The target was an ELMO domain-containing protein from Mesangiospermae.

Target sequence: MFLCIITESFQRLLNKQDGHRAEWEYPFAVAGINISFMLTQMLDLKAGYPSSLSGICFLQLLEDDEMAFDNLFCVAFQMMDAQWLAKRATYMEFNDVLKSTRMELELELALEGISSVKDLPAYNLLR

Starting nanobody, numbered sequentially like the target: QVQLQESGGGLVQPGGSLRLSCAASGTIDVYSPLGWYRQAPGKERELVASINPPGFTPYAESVEGRFTISRDNVKNTLYLQMNSLKPEDTAMYYCRDDNTDSWGQGTQVTVSS

In silico complex, binder last:
């Protein structure tokens, strides 16, 4: 199931990159690296105890799902892709889109009724 | 909140060079997305260059090949090396930490014969 979800998400990203998309193109490898660092910072994962609201919310998700970080990474990547395409962003807007992704993810993690990564509104981007 | 201080601006002739520095009063996370912006009189502030891991450094078309952004994580300093300066590079230059939405106060660059 997990491998299938990741494969489908990657295929949707590839399909959005197909054709003549040069003006909306973004560097996937750079994005992945930066999202990983963003999540590590946002969730305070290098600390022994997170002090951020997002980190506290994430620990609750992790208690019931050992793959919570991997799932959250996939959600964040899809959120960034969606915002990139909606803005018709260029490489010059990379940091703006990354920041916007972080802010939206923080807001979703703080929503009432989030007990699983699947409960995030942006999780629908993986389907 | 981290405070940022730009320096290195000044008056220079066309074709000259300047090196801008941006020092932080606190520690900037080594993975923080950082950038140089500029604002000419009567114009909107525009991104000149940014820097992201592992060395992704997009430049505005107007400065590509002439400007080089870099960072020194030990000194907690962001740099902009500006070569082959033109009158249209005249502007107030700002550094920004995109994570904290922190701006410096700016340093003036004036390119005039």
């Amino acid at each position: 199931m997990f491998l299938c979800i990741i494969t489908e998400s990657f295929q949707r990203l590839l399909n959005k990159q197909d054709g003549h998309r040069a003006e909306w193109e973004y560097p996937f490898a750079v994005a992945g690296i930066n999202i990983s660092f963003m999540l590590t910072q946002m969730l305070d994962l290098k600390a022994g105890y997170p002090s951020s609201l997002s980190g506290i919310c994430f620990l609750q998700l992790l208690e019931d799902d050992e793959m919570a970080f991997d799932n959250l990474f996939c959600v964040a990547f899809q959120m960034m892709d969606a915002q990139w395409l909606a803005k018709r962003a260029t490489y010059m807007e990379f940091n703006d889109v990354l920041k916007s992704t972080r802010m939206e993810l923080e807001l979703e993690l703080a929503l009432e009724g989030i007990s699983s990564v699947k409960d995030l509104p942006a999780y629908n981007l993986l389907r | 909140q981290v405070q940022l201080q730009e320096s290195g601006g000044g008056l220079v002739q066309p074709g000259g060079s300047l090196r801008l520095s941006c020092a932080a009063s606190g520690t900037i996370d080594v993975y923080s997305p950082l950038g140089w912006y500029r604002q000419a009189p009567g114009k909107e502030r525009e991104l000149v260059a940014s820097i992201n891991p592992p060395g992704f450094t997009p430049y505005a078309e107007s400065v590509e090949g002439r400007f080089t952004i870099s960072r020194d994580n030990v000194k907690n300093t962001l740099y902009l090396q500006m070569n082959s300066l033109k009158p249209e590079d005249t502007a107030m230059y700002y550094c920004r930490d995109d994570n904290t939405d922190s701006w410096g106060q700016g340093t003036q660059v004036t390119v005039s014969s």

All structures and binding effects described here were computed rather than measured, and they may be mistaken.

## Step 1: N52F

The mutation N52F, in the nanobody's CDR2, ranked better than the starting design and became the running best. The asparagine had hydrogen-bonded to the target's N34 and N95 while resting against its F94. Phenylalanine gave up those bonds but lay against all three residues, suggesting that broad contact beside an aromatic neighbor was worth more here than polar pairing.

Elsewhere, binder D29 met target F37, binder Y31 met target I33, and binder P33 left target N95. The salt bridge to target K99 passed from binder D101 to D98.

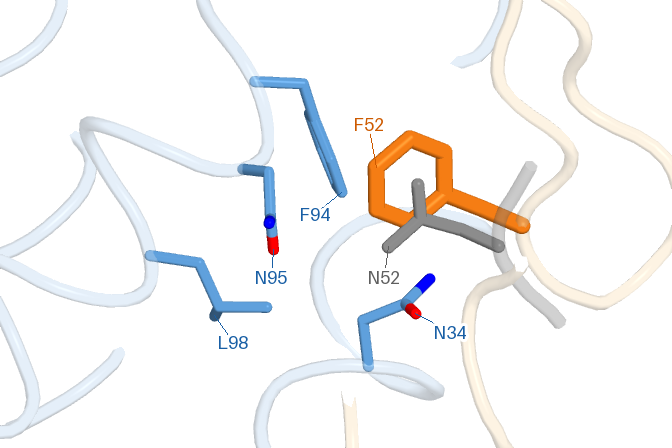
N52F is shown with target N34, F94, N95 and L98, with the old side chain gray, the new one orange and target residues blue. Only one of the repeated predictions is pictured each time, with dashes for its possible hydrogen bonds; the text follows the consensus of the predictions, so the two can differ.

## Step 2: P58A

P58A scored far below the running best and was discarded. This CDR2 proline had sat against Y91 and M92 in a target loop, and with alanine the complex could no longer be modelled reliably. Alanine offers less nonpolar surface and frees a backbone that proline restrains, so either change might have mattered.

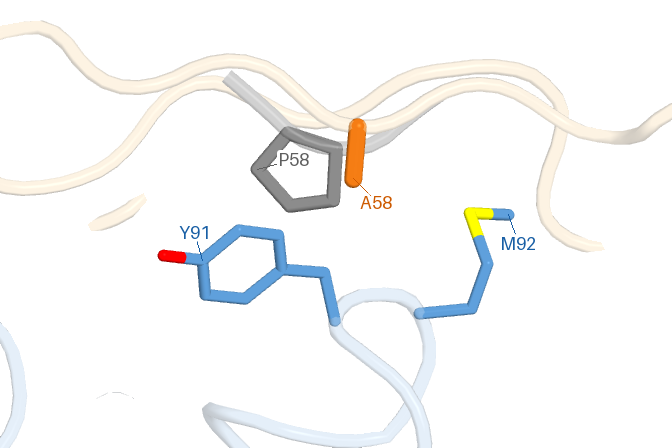
P58A is shown with target Y91 and M92.

## Step 3: P54I

With P54I, also in CDR2, predicted binding was greatly reduced, and proline was kept. It had touched V30 and I33 on a target helix. Isoleucine might seem suited to such hydrophobic neighbors, yet no dependable binding arrangement emerged. The site probably required proline's compact shape or the turn it imposed.

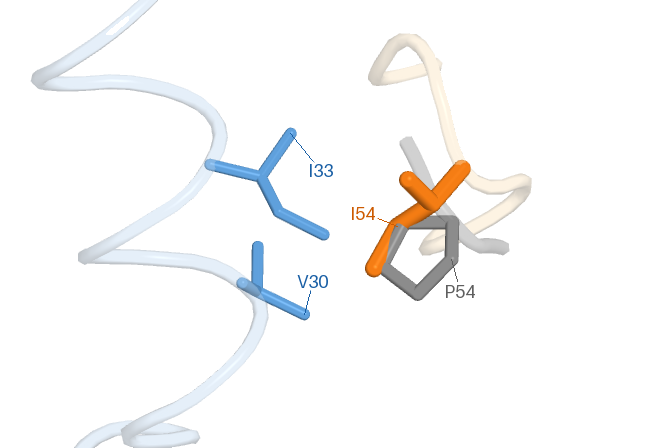
P54I is shown with target V30 and I33.

## Step 4: D29F

The CDR1 mutation D29F ranked far worse than the running best and was dropped. Aspartate had rested on target F37 and formed a salt bridge with target K46. Phenylalanine could not keep the charge pair, and it lay against target Q41 instead of F37.

Binder Y31 and P53 also lost target I33, and binder F52 lost target N34. New contacts, from binder P53, D98 and D101 to target F37, N95 and K99 respectively, evidently did not compensate. The bulky ring may have unsettled the fit along the helix.

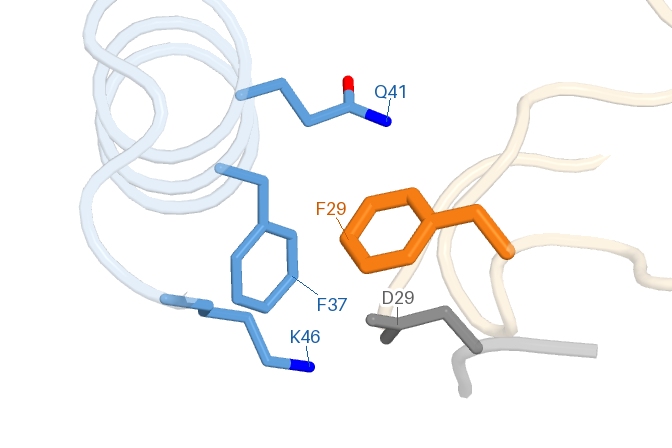
D29F is shown with target F37, Q41 and K46.

## Step 5: N99T

Predicted binding improved with N99T in CDR3, making N52F/N99T the running best. Threonine touched target F37 and Q41, just as asparagine had, so the contacts did not explain the gain.

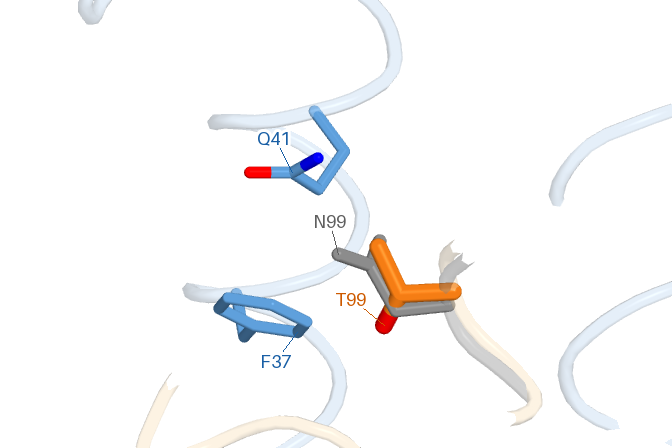
N99T is shown with target F37 and Q41.

## Step 6: P53R

P53R, in CDR2, ranked far worse and was not carried forward. The proline had fitted against target I33 and N34, with its backbone hydrogen-bonded to N34. The arginine variant could not be placed on the target with any certainty. A long, charged side chain may have been hard to accommodate, or the loop may have depended on proline's rigidity.

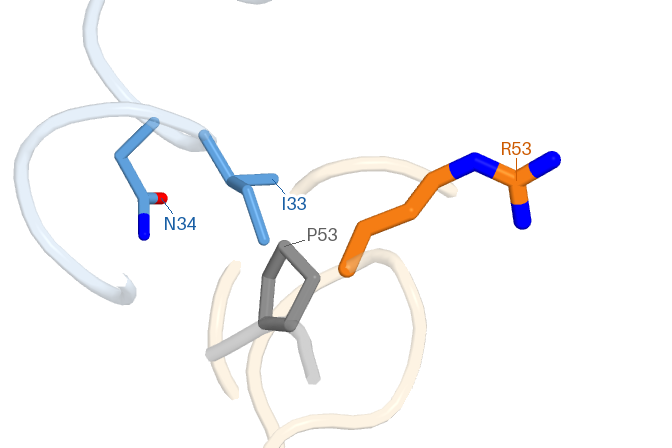
P53R is shown with target I33 and N34.

## Step 7: P53S

Serine at the same position, P53S, also scored far below the running best and was set aside. Again, no trustworthy model of the complex resulted. Since serine is small and uncharged, bulk and charge could not account for both outcomes. More likely, proline itself supplied the nonpolar contact with target I33 and positioned the backbone for its bond to target N34.

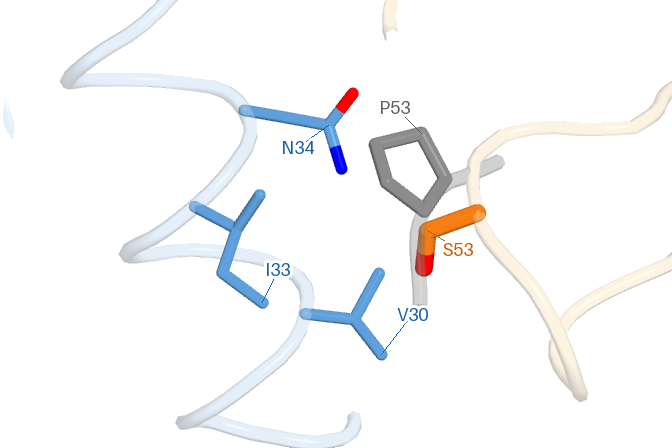
P53S is shown with target V30, I33 and N34.

## Step 8: P58V/Y59F/T99M

The combination P58V/Y59F/T99M greatly reduced predicted binding, and none of it was retained. In the running best, binder P58 had contacted target Y91 and M92, its CDR2 neighbor Y59 had only grazed M92, and binder T99 had met target F37 and Q41. The variant's position on the target was too uncertain to reveal new contacts. Losing P58 was a plausible cause, given step 2, but the three effects could not be separated.

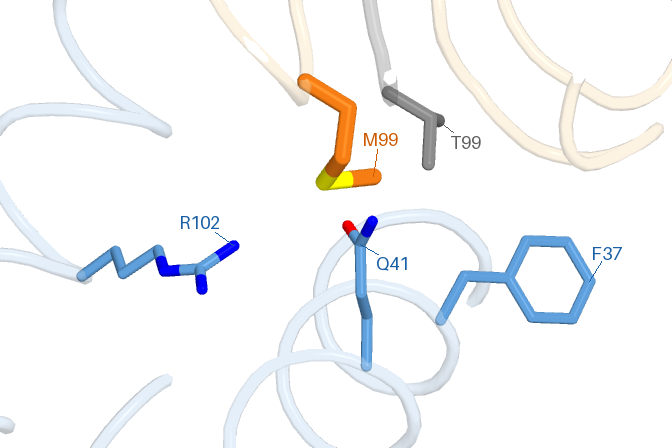
T99M is shown with target F37, Q41 and R102.

## Step 9: P54L

P54L ranked far worse, leaving the running best as it was. Like isoleucine, leucine gave no reliable complex where proline had rested on target V30 and I33. Two differently branched side chains had now fared alike, which suggested that hydrophobicity could not replace the small, rigid ring.

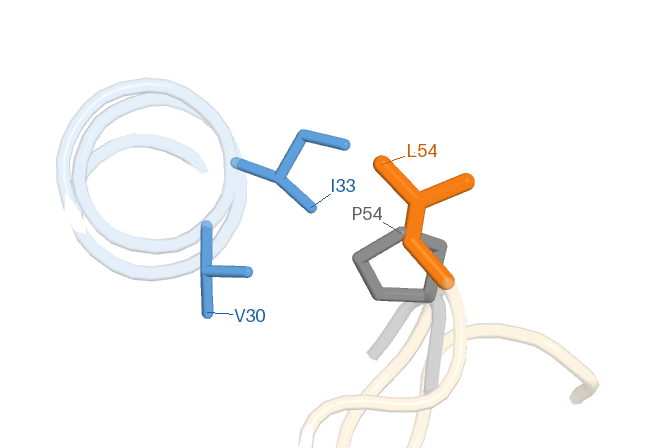
P54L is shown with target V30 and I33.

## Step 10: D29E/P53D/F56W

D29E/P53D/F56W scored far below the running best and was discarded. Its binding geometry was unresolved, so only the old contacts were known: binder D29 with target F37 and K46, binder P53 with target I33 and N34, and the CDR2 residue F56 with target V30, Y91 and F94. Earlier substitutions made the loss of P53 a likely culprit, and the result said little about D29E or F56W individually.

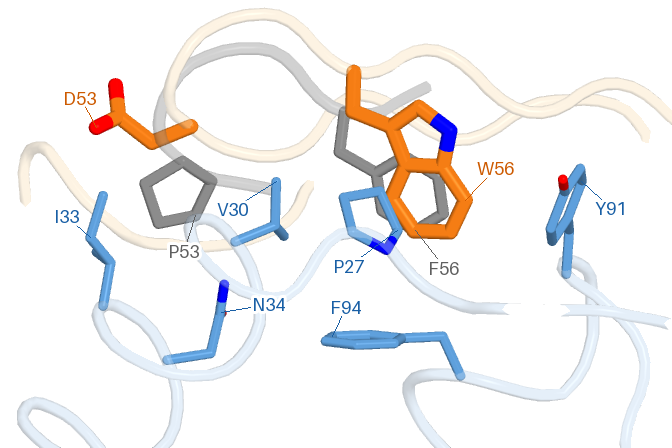
F56W and P53D are shown with target P27, V30, I33, N34, Y91 and F94.

## Step 11: Y31R

Predicted binding was essentially unchanged by Y31R in CDR1, and tyrosine stayed. It had touched target I33 and F37, whereas arginine reached only F37. The salt bridge from binder D29 to target K46 also disappeared. Arginine can lie along an aromatic ring, which may have preserved enough contact. The lost salt bridge appeared dispensable, so its absence alone probably did not explain step 4.

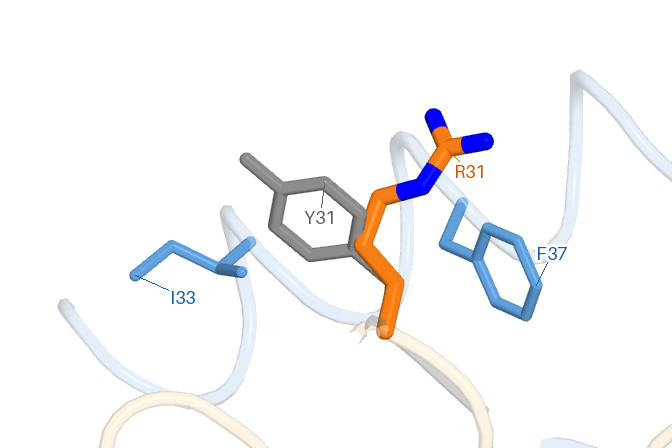
Y31R is shown with target I33 and F37.

## Step 12: F52N

The reversion F52N ranked worse than the running best, so phenylalanine remained. Asparagine recovered its hydrogen bonds to target N34 and N95 and still touched F94, while binder D98 lost its salt bridge to target K99 and settled against N95. This agreed with step 1, now with T99 in the binder: the ring's wider contact seemed to outweigh the hydrogen bonds.

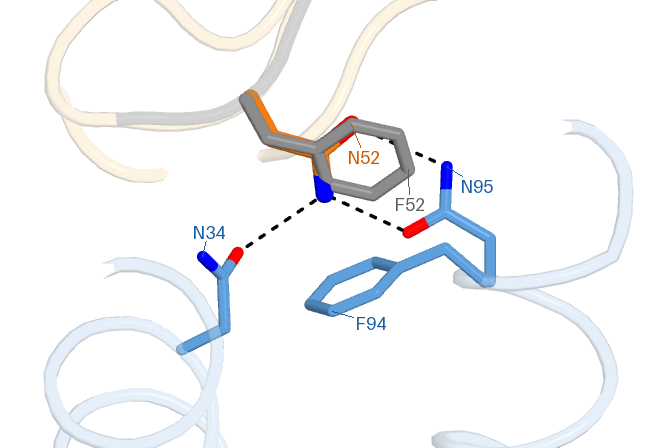
F52N is shown with target N34, F94 and N95.

## Step 13: F52V

With F52V, the design scored far below the running best and was dropped. No credible bound arrangement was found. Valine is nonpolar, but it was probably too short to cover target N34, F94 and N95 as phenylalanine had, and it lacked asparagine's ability to hydrogen-bond instead.

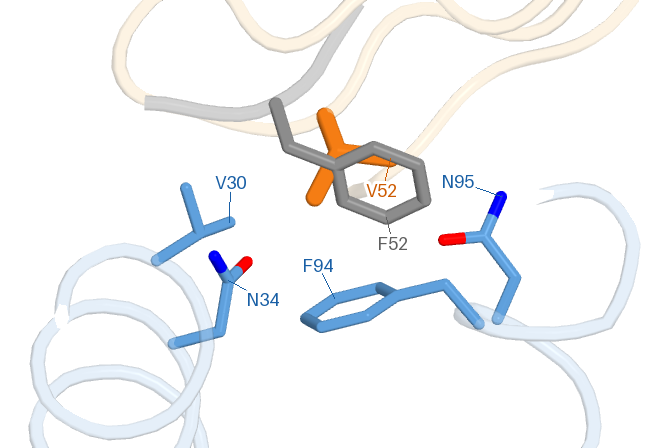
F52V is shown with target V30, N34, F94 and N95.

## Step 14: F52T

F52T greatly reduced predicted binding as well, and F52 was kept. Threonine touched target F94 and hydrogen-bonded to N95, but it missed N34. Binder D29 lost target F37, binder P54 lost target V30, binder P33 regained target N95, and the salt bridge to target K99 moved from binder D98 to D101.

Phenylalanine and asparagine, the two better residues here, had both engaged target N34 and N95 together. Threonine and valine, which are short and branch close to the backbone, seemed unable to span that gap.

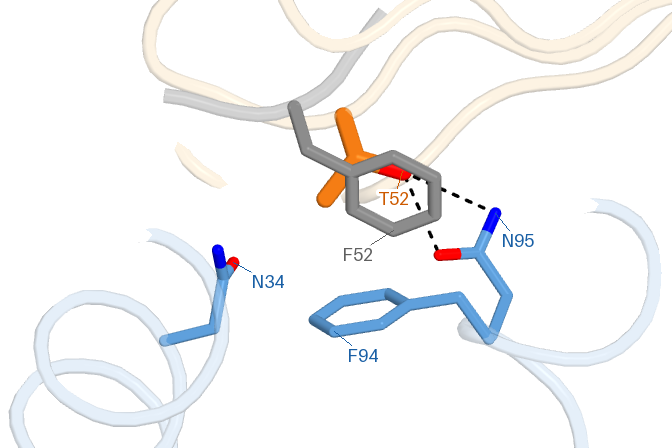
F52T is shown with target N34, F94 and N95.

## Step 15: F56W/D98Y/T99N

F56W/D98Y/T99N ranked better and became the running best. The larger ring of binder W56 kept the contacts with target V30, Y91 and F94 and extended to P27. In CDR3, D98 had hydrogen-bonded to target N95 and formed a salt bridge with target K99. Tyrosine instead lay against N95, with a backbone hydrogen bond to K99. The restored binder N99 still touched target F37 and Q41 and added a hydrogen bond to Q41.

Binder P54 lost target V30 and binder P58 lost target M92, while binder R96 was no longer close to the like charge of target K99. Greater aromatic coverage and less repulsion may have helped, but no single mutation could be credited. The result did show that W56, also present in step 10, was compatible with an improved design.

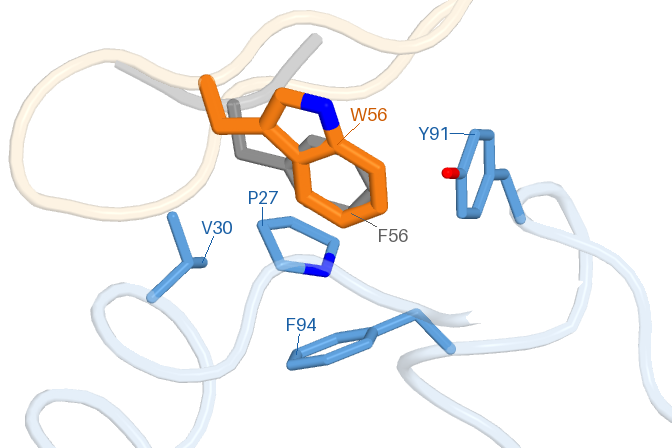
F56W is shown with target P27, V30, Y91 and F94.

## Step 16: R96T

The CDR3 mutation R96T scored level with the running best and was not adopted. Arginine had only brushed target N95, and threonine made no persistent contact, although binder D101 regained a salt bridge with target K99. With R96 already clear of that lysine, there was presumably little repulsion left to remove.

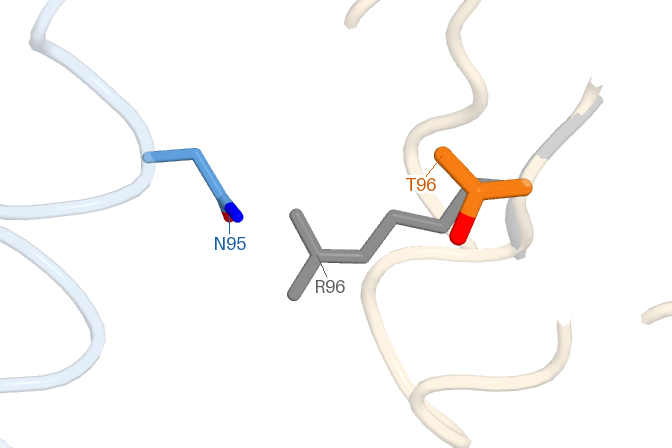
R96T is shown with target N95.

## The final design

The best design overall came from step 15 and differed from the start by N52F/F56W/D98Y. It ranked far better than the starting nanobody, and its interface was predicted with confidence.

Final sequence: QVQLQESGGGLVQPGGSLRLSCAASGTIDVYSPLGWYRQAPGKERELVASIFPPGWTPYAESVEGRFTISRDNVKNTLYLQMNSLKPEDTAMYYCRDYNTDSWGQGTQVTVSS

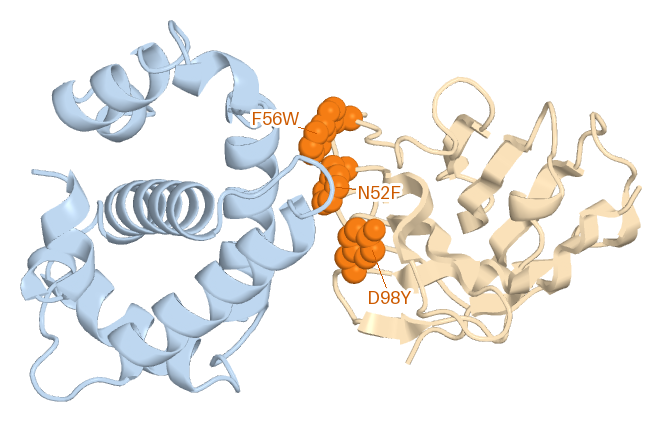
The whole final complex is shown with the target pale blue, the binder pale orange and the side chains that differ from the start as orange spheres.

The predictions favored an interface carried by a rigid, aromatic CDR2. Binder position 52 did best with phenylalanine spanning target N34, F94 and N95, while position 56 held a large aromatic ring against target P27, V30, Y91 and F94. Proline was preferred at binder positions 53 and 54, against the helix bearing I33 and N34, and at 58, beside target Y91.

Around this core, binder D29, Y31 and S32 covered target F37, and the framework residue L47 met target M92. The best design had tyrosine at 98 against target N95 and K99, although that mutation was never tested alone. Binder position 99 accepted a small polar residue, asparagine or threonine, beside target F37 and Q41. Positions 31 and 96 each tolerated a substitution, and the final interface included no salt bridge.

The predictions argued against replacing any of the three CDR2 prolines, putting a short branched side chain at 52, or exchanging the aspartate at 29 for a bulky phenylalanine.